The target is a KEOPS complex Pcc1-like subunit from Methanobacteriales.

Target sequence: MKIKATITFCYQNDKQAEVAFKSLLPDNMGYLESRQSHNSLICNLKGKSLKTILSTADDLIFSEMLVEKVLEIQ

Starting nanobody, numbered sequentially along its chain: QVQLVESGGGMVQPGGSLRLSCAASGFLLEDYVTSWVRRAPGKGPEWVSTISRGGRIINYADSVKGRFTISRDNAKNTLYLQMNSLKPEDTALYYCAALDPETLGLHWGQGTQVTVSS

Modelled complex:
Amino acid sequence: MKIKATITFCYQNDKQAEVAFKSLLPDNMGYLESRQSHNSLICNLKGKSLKTILSTADDLIFSEMLVEKVLEIQ
Amino acid sequence: QVQLVESGGGMVQPGGSLRLSCAASGFLLEDYVTSWVRRAPGKGPEWVSTISRGGRIINYADSVKGRFTISRDNAKNTLYLQMNSLKPEDTALYYCAALDPETLGLHWGQGTQVTVSS
């Protein structure tokens, strides 16, 4: 089984997306690729099980929430 | 009651190293996304590093990448920041922060002072 998922964070401007990209881009995983496109941070997740996708998404979403609060991105 | 207590700060010469600790009580750090944030004199808060609640996503600010290493010891319920090749511009009060997964509010420690000067 191969599973793909995409989570897109849409920010108010390109600068917020750039900050988020630099703060959320993991250097240590093959299951997550991220890119910035204008005001969007596009995160592609892949895995062989639903558990892997769920745990990767959980890590990503909670990390984004923390970064938003620390950096006051809305 | 949730508490975060930072320690390990001090005075060090440029090029030196320090290891900061953030001991958590009242919750398990492995359930929280956690971060180091610093505030230099007269400056606003600067994000330094984050480790995800699963420990699989780790990020650093460009200004510290390659010099600082975040880590977490779940058995000791402690977050660490290993700081190498310290520069005067790293002088700041260093805080750990944890995002509460139920309330979505931040918990902060009191901070530990790092001073890098000749």
């Amino acid at each position: 089984m191969k599973i793909k998922a995409t989570i897109t964070f849409c920010y108010q401007n390109d600068k917020q997306a750039e900050v988020a990209f630099k703060s959320l881009l993991p250097d240590n995983m093959g299951y997550l690729e991220s890119r910035q496109s204008h005001n969007s941070l596009i995160c592609n997740l892949k895995g062989k099980s639903l558990k892997t996708i769920l745990s990767t998404a959980d890590d990503l979403i909670f990390s984004e929430m923390l970064v938003e609060k620390v950096l006051e991105i809305q | 009651q949730v508490q975060l207590v930072e320690s390990g700060g001090g005075m060090v010469q440029p090029g030196g190293s320090l290891r900061l600790s953030c001991a958590a009580s009242g919750f398990l750090l492995e359930d929280y996304v956690t971060s180091w944030v610093r505030r230099a004199p007269g400056k606003g808060p600067e994000w330094v590093s984050t480790i995800s609640r699963g420990g699989r996503i780790i990020n650093y600010a460009d200004s510290v990448k390659g010099r600082f290493t975040i880590s977490r010891d779940n058995a000791k319920n402690t977050l660490y920041l290993q700081m190498n090749s310290l520069k005067p511009e790293d002088t700041a009060l260093y805080y750990c922060a944890a995002l509460d997964p139920e309330t979505l509010g931040l918990h902060w420690g009191q901070g530990t002072q790092v001073t890098v000067s000749s």

Every structure and binding effect described here is predicted by computation, not measured.

## Gly54Ser

Q: What happens when the binder's CDR2 gains a hydroxyl through Gly54Ser?

A: Predicted affinity rises, and the substitution is kept. Serine preserves glycine's backbone hydrogen bond to target Asp59 and also bonds to it through its side chain. That plausibly outweighs the packing lost against target Thr56 and Leu60.

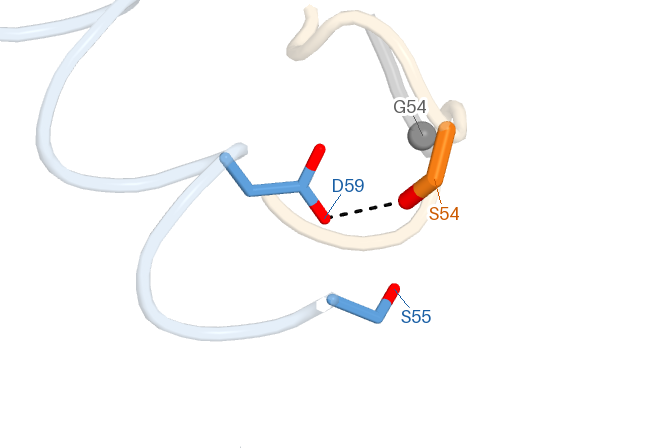
Gly54Ser, with the old residue gray, the new one orange, and target Ser55 and Asp59 blue. These views use one predicted model apiece and draw its polar contacts as dashes; a bond that most other predictions lack is treated as absent in the text.

## Val33Met + Leu99Val

Q: How does resizing two hydrophobic residues, Val33Met + Leu99Val, fare?

A: It ranks far worse, with no reliable bound structure. Val33 in CDR1 normally meets target Phe62, Ser63 and Leu66, while Leu99 in CDR3 meets target Met65, Leu66 and Lys69. Methionine may crowd this helix, or valine may fall short of it.

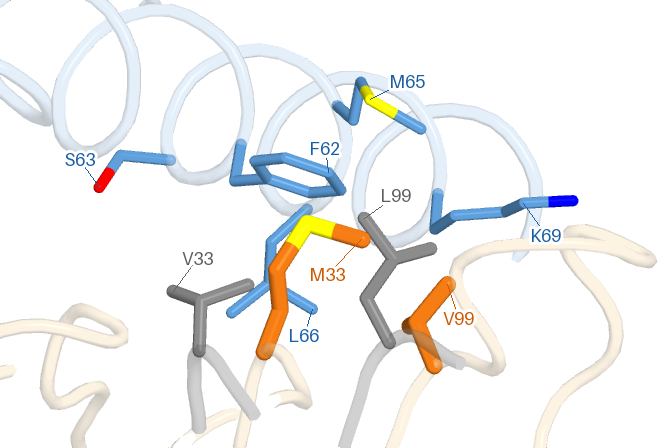
Val33Met + Leu99Val with target Phe62, Ser63, Met65, Leu66 and Lys69.

## Val33Ala + Ser54Gly

Q: What if two residues shrink, with Val33Ala + Ser54Gly?

A: Predicted affinity hardly changes, so Val33 and Ser54 stay. Alanine retains target Phe62 and Leu66 but loses Ser63, and glycine gives up the side-chain bond to target Asp59. Gains elsewhere, including binder Leu99 against target Phe62, may compensate.

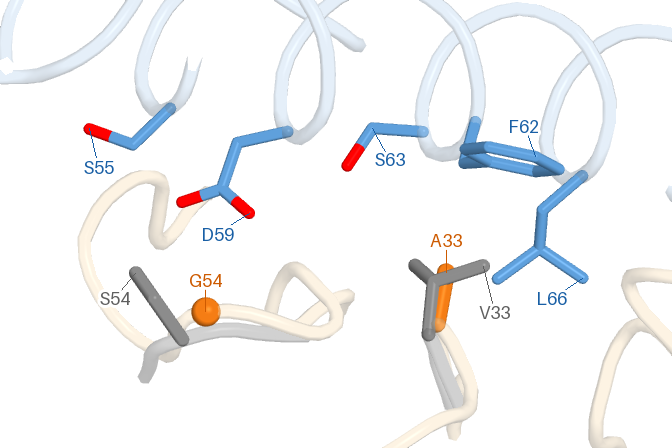
Val33Ala + Ser54Gly with target Asp59, Phe62, Ser63 and Leu66.

## Leu99Asn

Q: What does the polar substitution Leu99Asn do in CDR3?

A: Predicted affinity falls sharply, and the binder's placement becomes uncertain. Leucine lies against target Met65, Leu66 and Lys69. Asparagine is similar in size, so the likely problem is burying its amide among largely nonpolar atoms.

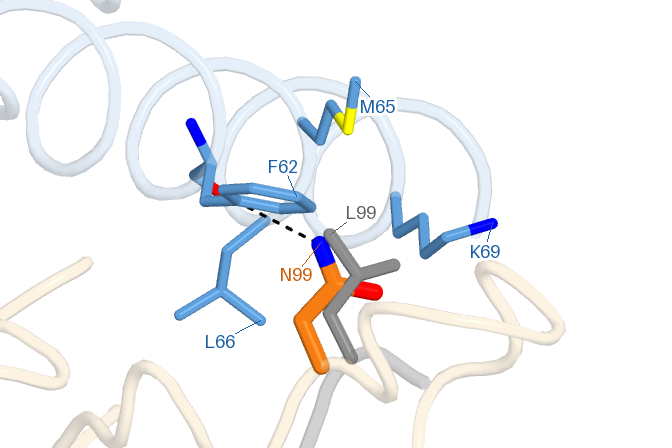
Leu99Asn with target Phe62, Met65, Leu66 and Lys69.

## Ser35Trp + Ala97Ile

Q: How does the added bulk of Ser35Trp + Ala97Ile affect the design?

A: It is expected to hurt greatly, and no convincing complex emerges. Ser35 in CDR1 rests on target Leu66, which Ala97 in CDR3 only grazes. There may be too little room for one or both replacements.

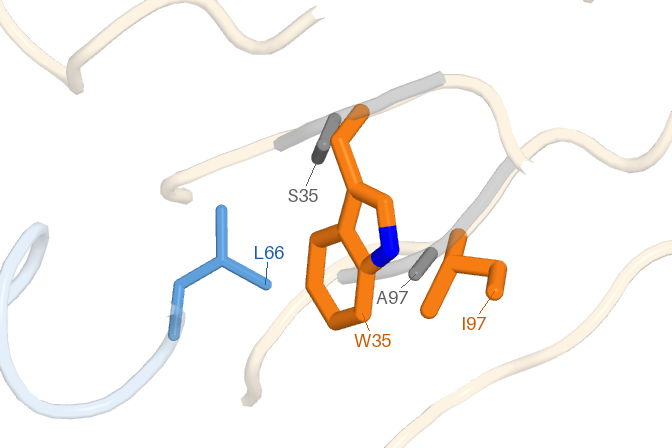
Ser35Trp + Ala97Ile beside target Leu66.

## Arg53Ile + Leu104Phe

Q: What follows from Arg53Ile + Leu104Phe, in CDR2 and CDR3?

A: The variant ranks far worse and cannot be placed reliably. Isoleucine cannot reproduce arginine's salt bridge to target Asp58. Phenylalanine might also disturb Leu104's fit against target Met65 and its backbone bond to Lys69. Either could be responsible.

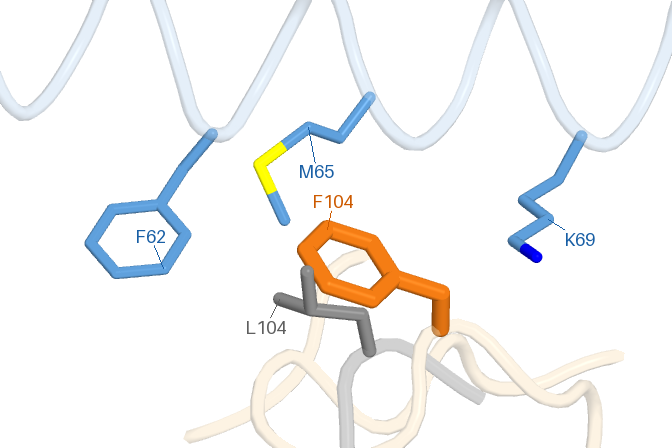
Leu104Phe with target Phe62, Met65 and Lys69.

## Val33His + Leu106Asp

Q: How does the design respond to Val33His + Leu106Asp?

A: Predicted affinity decreases steeply, leaving the new contacts uncertain. Histidine brings a polar ring where valine meets target Phe62 and Leu66. In CDR3, aspartate could in principle pair with target Lys69, but it removes the leucine that lies against that residue.

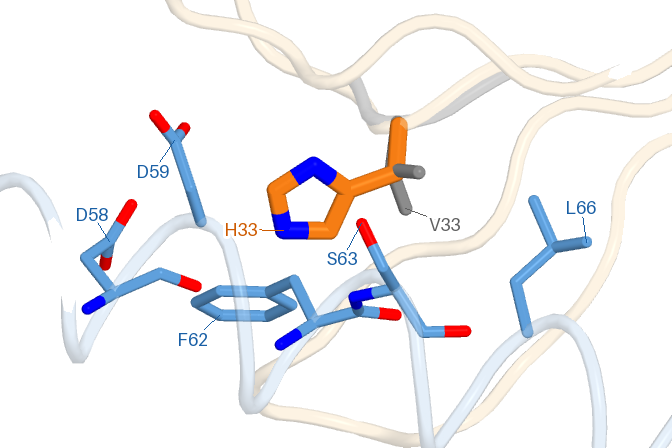
Val33His laid onto the earlier design's pose, with target Asp59, Phe62 and Leu66.

## Ser52Asn + Pro101Leu

Q: What comes of Ser52Asn + Pro101Leu?

A: This is expected to be a much weaker binder, with no dependable bound arrangement. Ser52 in CDR2 hydrogen-bonds to target Asp59, and Pro101 in CDR3 touches target Phe62. Asparagine may be too large, or losing proline may loosen CDR3.

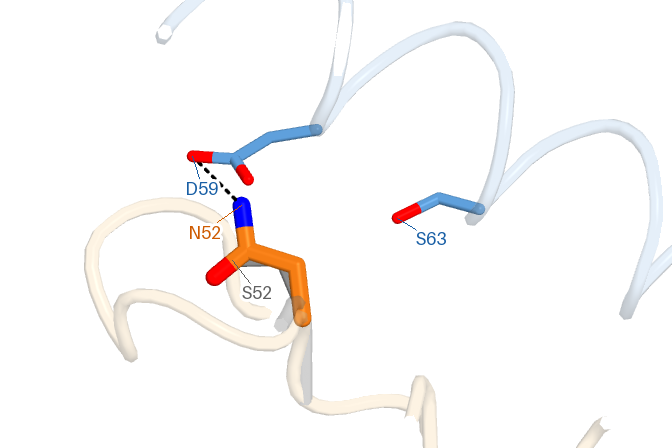
Ser52Asn with target Asp59 and Ser63.

## Leu29Ile + Ile57Leu

Q: Does side-chain branching matter in Leu29Ile + Ile57Leu?

A: The pair ranks better and is carried forward. In CDR2, Leu57 keeps isoleucine's contacts with target Met29, Leu32 and Asp59 and adds Pro26, while binder Arg56 gains a backbone hydrogen bond to target Tyr31. Binder position 29 makes no lasting contact, so a better CDR2 fit is plausible, though not isolated.

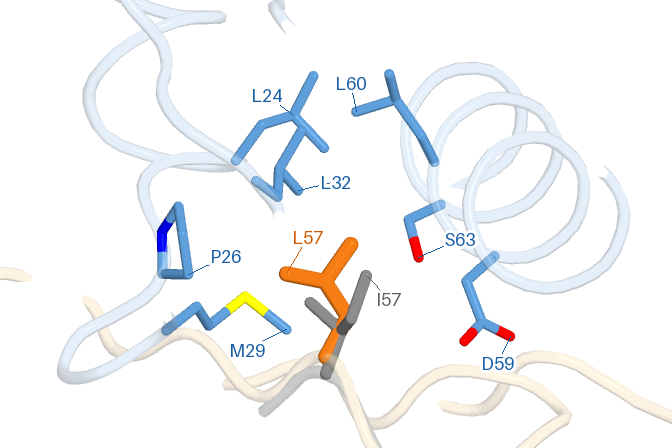
Ile57Leu with target Pro26, Met29, Leu32 and Asp59.

## Ser35Met + Ser54Arg

Q: What if two serines give way to long side chains, in Ser35Met + Ser54Arg?

A: Predicted affinity decreases. Methionine extends from target Leu66 to Val67 and Val70, and arginine replaces serine's hydroxyl bond with salt bridges to target Asp58 and Asp59. However, binder Val37 loses its packing against target Val70, as does binder Arg53 against Asp58. The newcomers may be displacing useful neighbours.

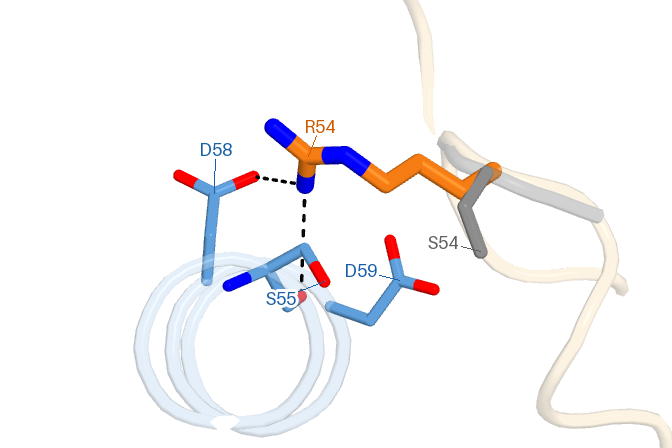
Ser54Arg with target Ser55, Asp58 and Asp59.

## Arg56Leu + Leu99Thr

Q: Where does Arg56Leu + Leu99Thr stand against the best design so far?

A: It ranks far worse, without a trustworthy complex. Leucine cannot make the side-chain hydrogen bonds to target Ser55 or the salt bridge to Asp59 that Arg56 supplies from CDR2. Threonine, like asparagine earlier, probably suits target Met65 and Leu66 poorly.

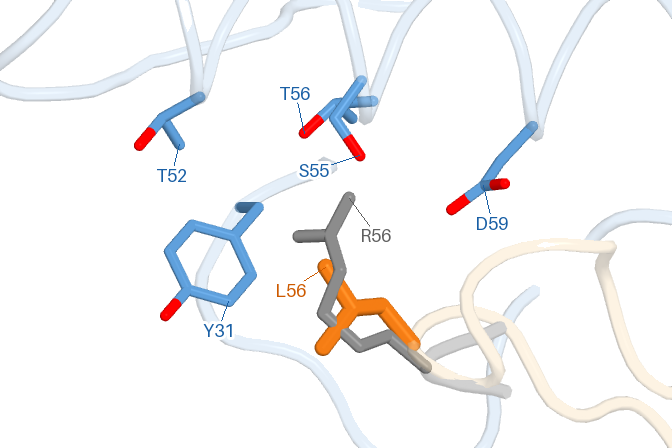
Arg56Leu with target Tyr31, Ser55 and Asp59.

## Val33His + Ser54Arg

Q: What does the combination Val33His + Ser54Arg do?

A: Predicted affinity falls a long way. Histidine touches target Asp59 and Phe62, losing valine's contacts with Ser63 and Leu66. Arg54 again forms salt bridges to target Asp58 and Asp59, but the backbone bond disappears. Binder Arg53 and Leu57 also lose packing, suggesting that extra charge pairs cannot offset a disturbed fit.

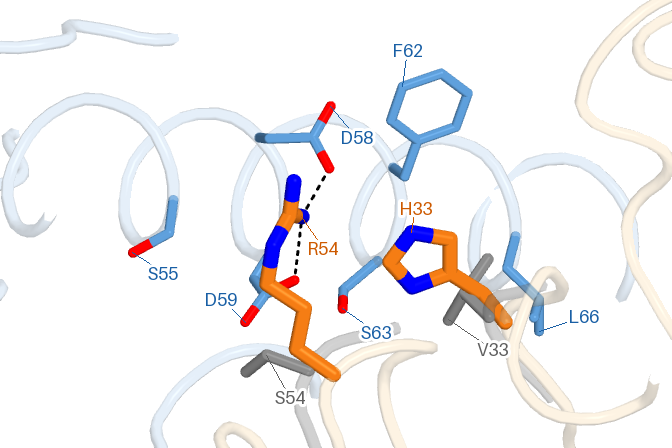
Val33His + Ser54Arg with target Asp58, Asp59, Phe62 and Leu66.

## Arg56Tyr + Asn59Asp

Q: How does CDR2 take Arg56Tyr + Asn59Asp?

A: The pair is expected to hurt badly, and the binding mode is unresolved. Tyrosine removes the charge that pairs with target Asp59. Binder Asn59 hydrogen-bonds to the backbone of target Leu24 and Leu25, and aspartate lacks its side-chain donor. Either loss could matter.

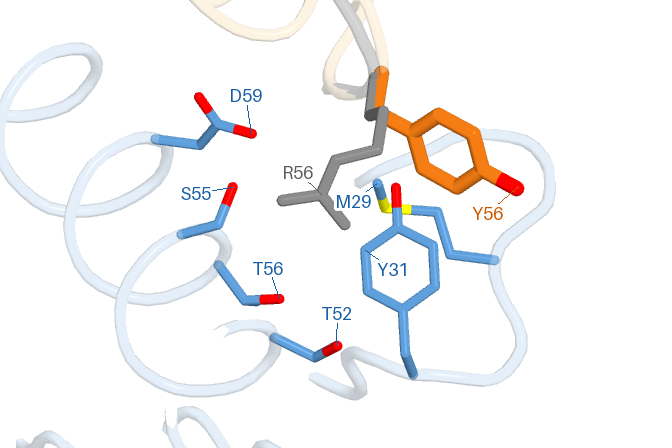
Arg56Tyr laid onto the earlier design's pose, with target Tyr31, Ser55 and Asp59.

## Ile29Leu + Val33Ala

Q: What is the effect of Ile29Leu + Val33Ala in CDR1?

A: The variant ranks about the same and is not adopted. Position 29 still has no steady partner, and alanine again keeps target Phe62 and Leu66 while losing Ser63. Both alanine variants suggest that position 33 tolerates shrinking.

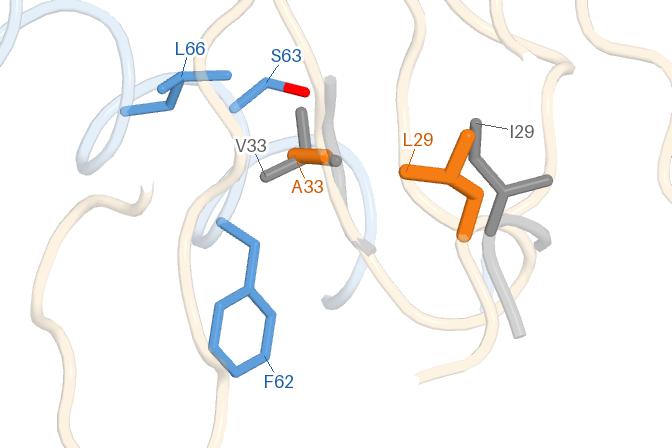
Ile29Leu + Val33Ala with target Phe62, Ser63 and Leu66.

## Tyr32Trp + Ser52Ala

Q: What happens with Tyr32Trp + Ser52Ala, in CDR1 and CDR2?

A: Predicted affinity increases, making this the best design so far. Neither aromatic residue at binder position 32 steadily touches the target. Alanine still rests on target Asp59 but loses serine's hydrogen bond, and binder Arg56 loses its salt bridge there too. The contacts do not explain the gain.

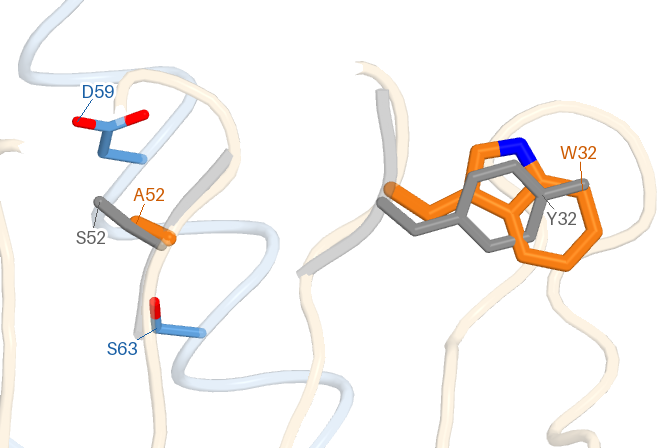
Tyr32Trp + Ser52Ala with target Asp59 and Ser63.

## Glu102Asp

Q: Does shortening an acidic CDR3 residue, Glu102Asp, make a difference?

A: Predicted affinity is essentially unchanged, and Glu102 stays. The charge is conserved, and neither side chain makes a persistent target contact.

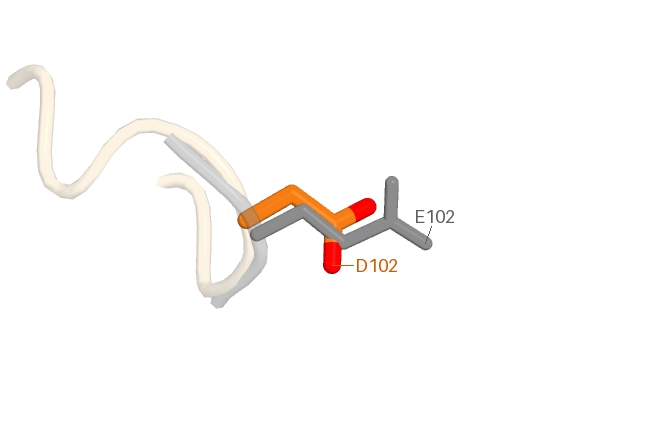
Glu102Asp, with no target residue near enough to draw.

## What the target wants

The overall best design carries Leu29Ile + Tyr32Trp + Ser52Ala + Gly54Ser + Ile57Leu. It ranks far better than the start, with a confidently predicted interface.

Final sequence: QVQLVESGGGMVQPGGSLRLSCAASGFLIEDWVTSWVRRAPGKGPEWVSTIARSGRLINYADSVKGRFTISRDNAKNTLYLQMNSLKPEDTALYYCAALDPETLGLHWGQGTQVTVSS

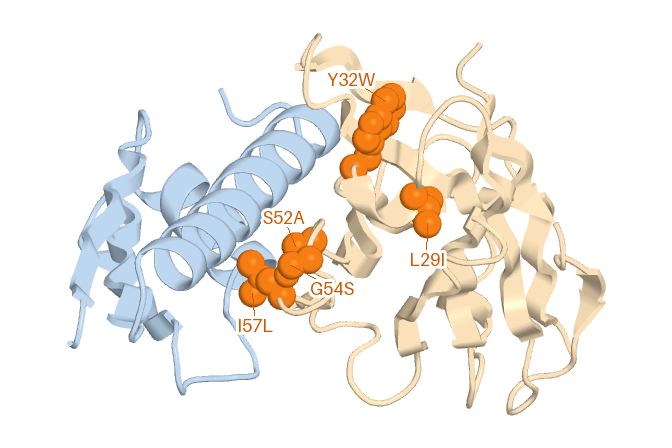
The final complex, with the target pale blue, the binder pale orange and the substituted side chains as orange spheres.

The predictions favor hydrophobic cover for the target's helical surface from Phe62 to Leu71, supplied by binder Val33, Val37, Trp47, Leu99, Pro101, Leu104 and Leu106. The evidence is clearest for Leu99, while position 33 appears to accept valine or alanine.

Around target Asp59, they favor small residues, Ala52 and the hydrogen-bonding Ser54, alongside Leu57. They also favor retaining binder Arg53 for target Asp58, Arg56 for target Tyr31 and Ser55, and Asn59 for the target's Leu25 backbone.

They disfavor a polar residue at binder position 99, and combinations that enlarge positions 33, 35 or 52 or remove either arginine. Even added salt bridges can accompany lower predicted affinity when neighbouring residues lose their packing.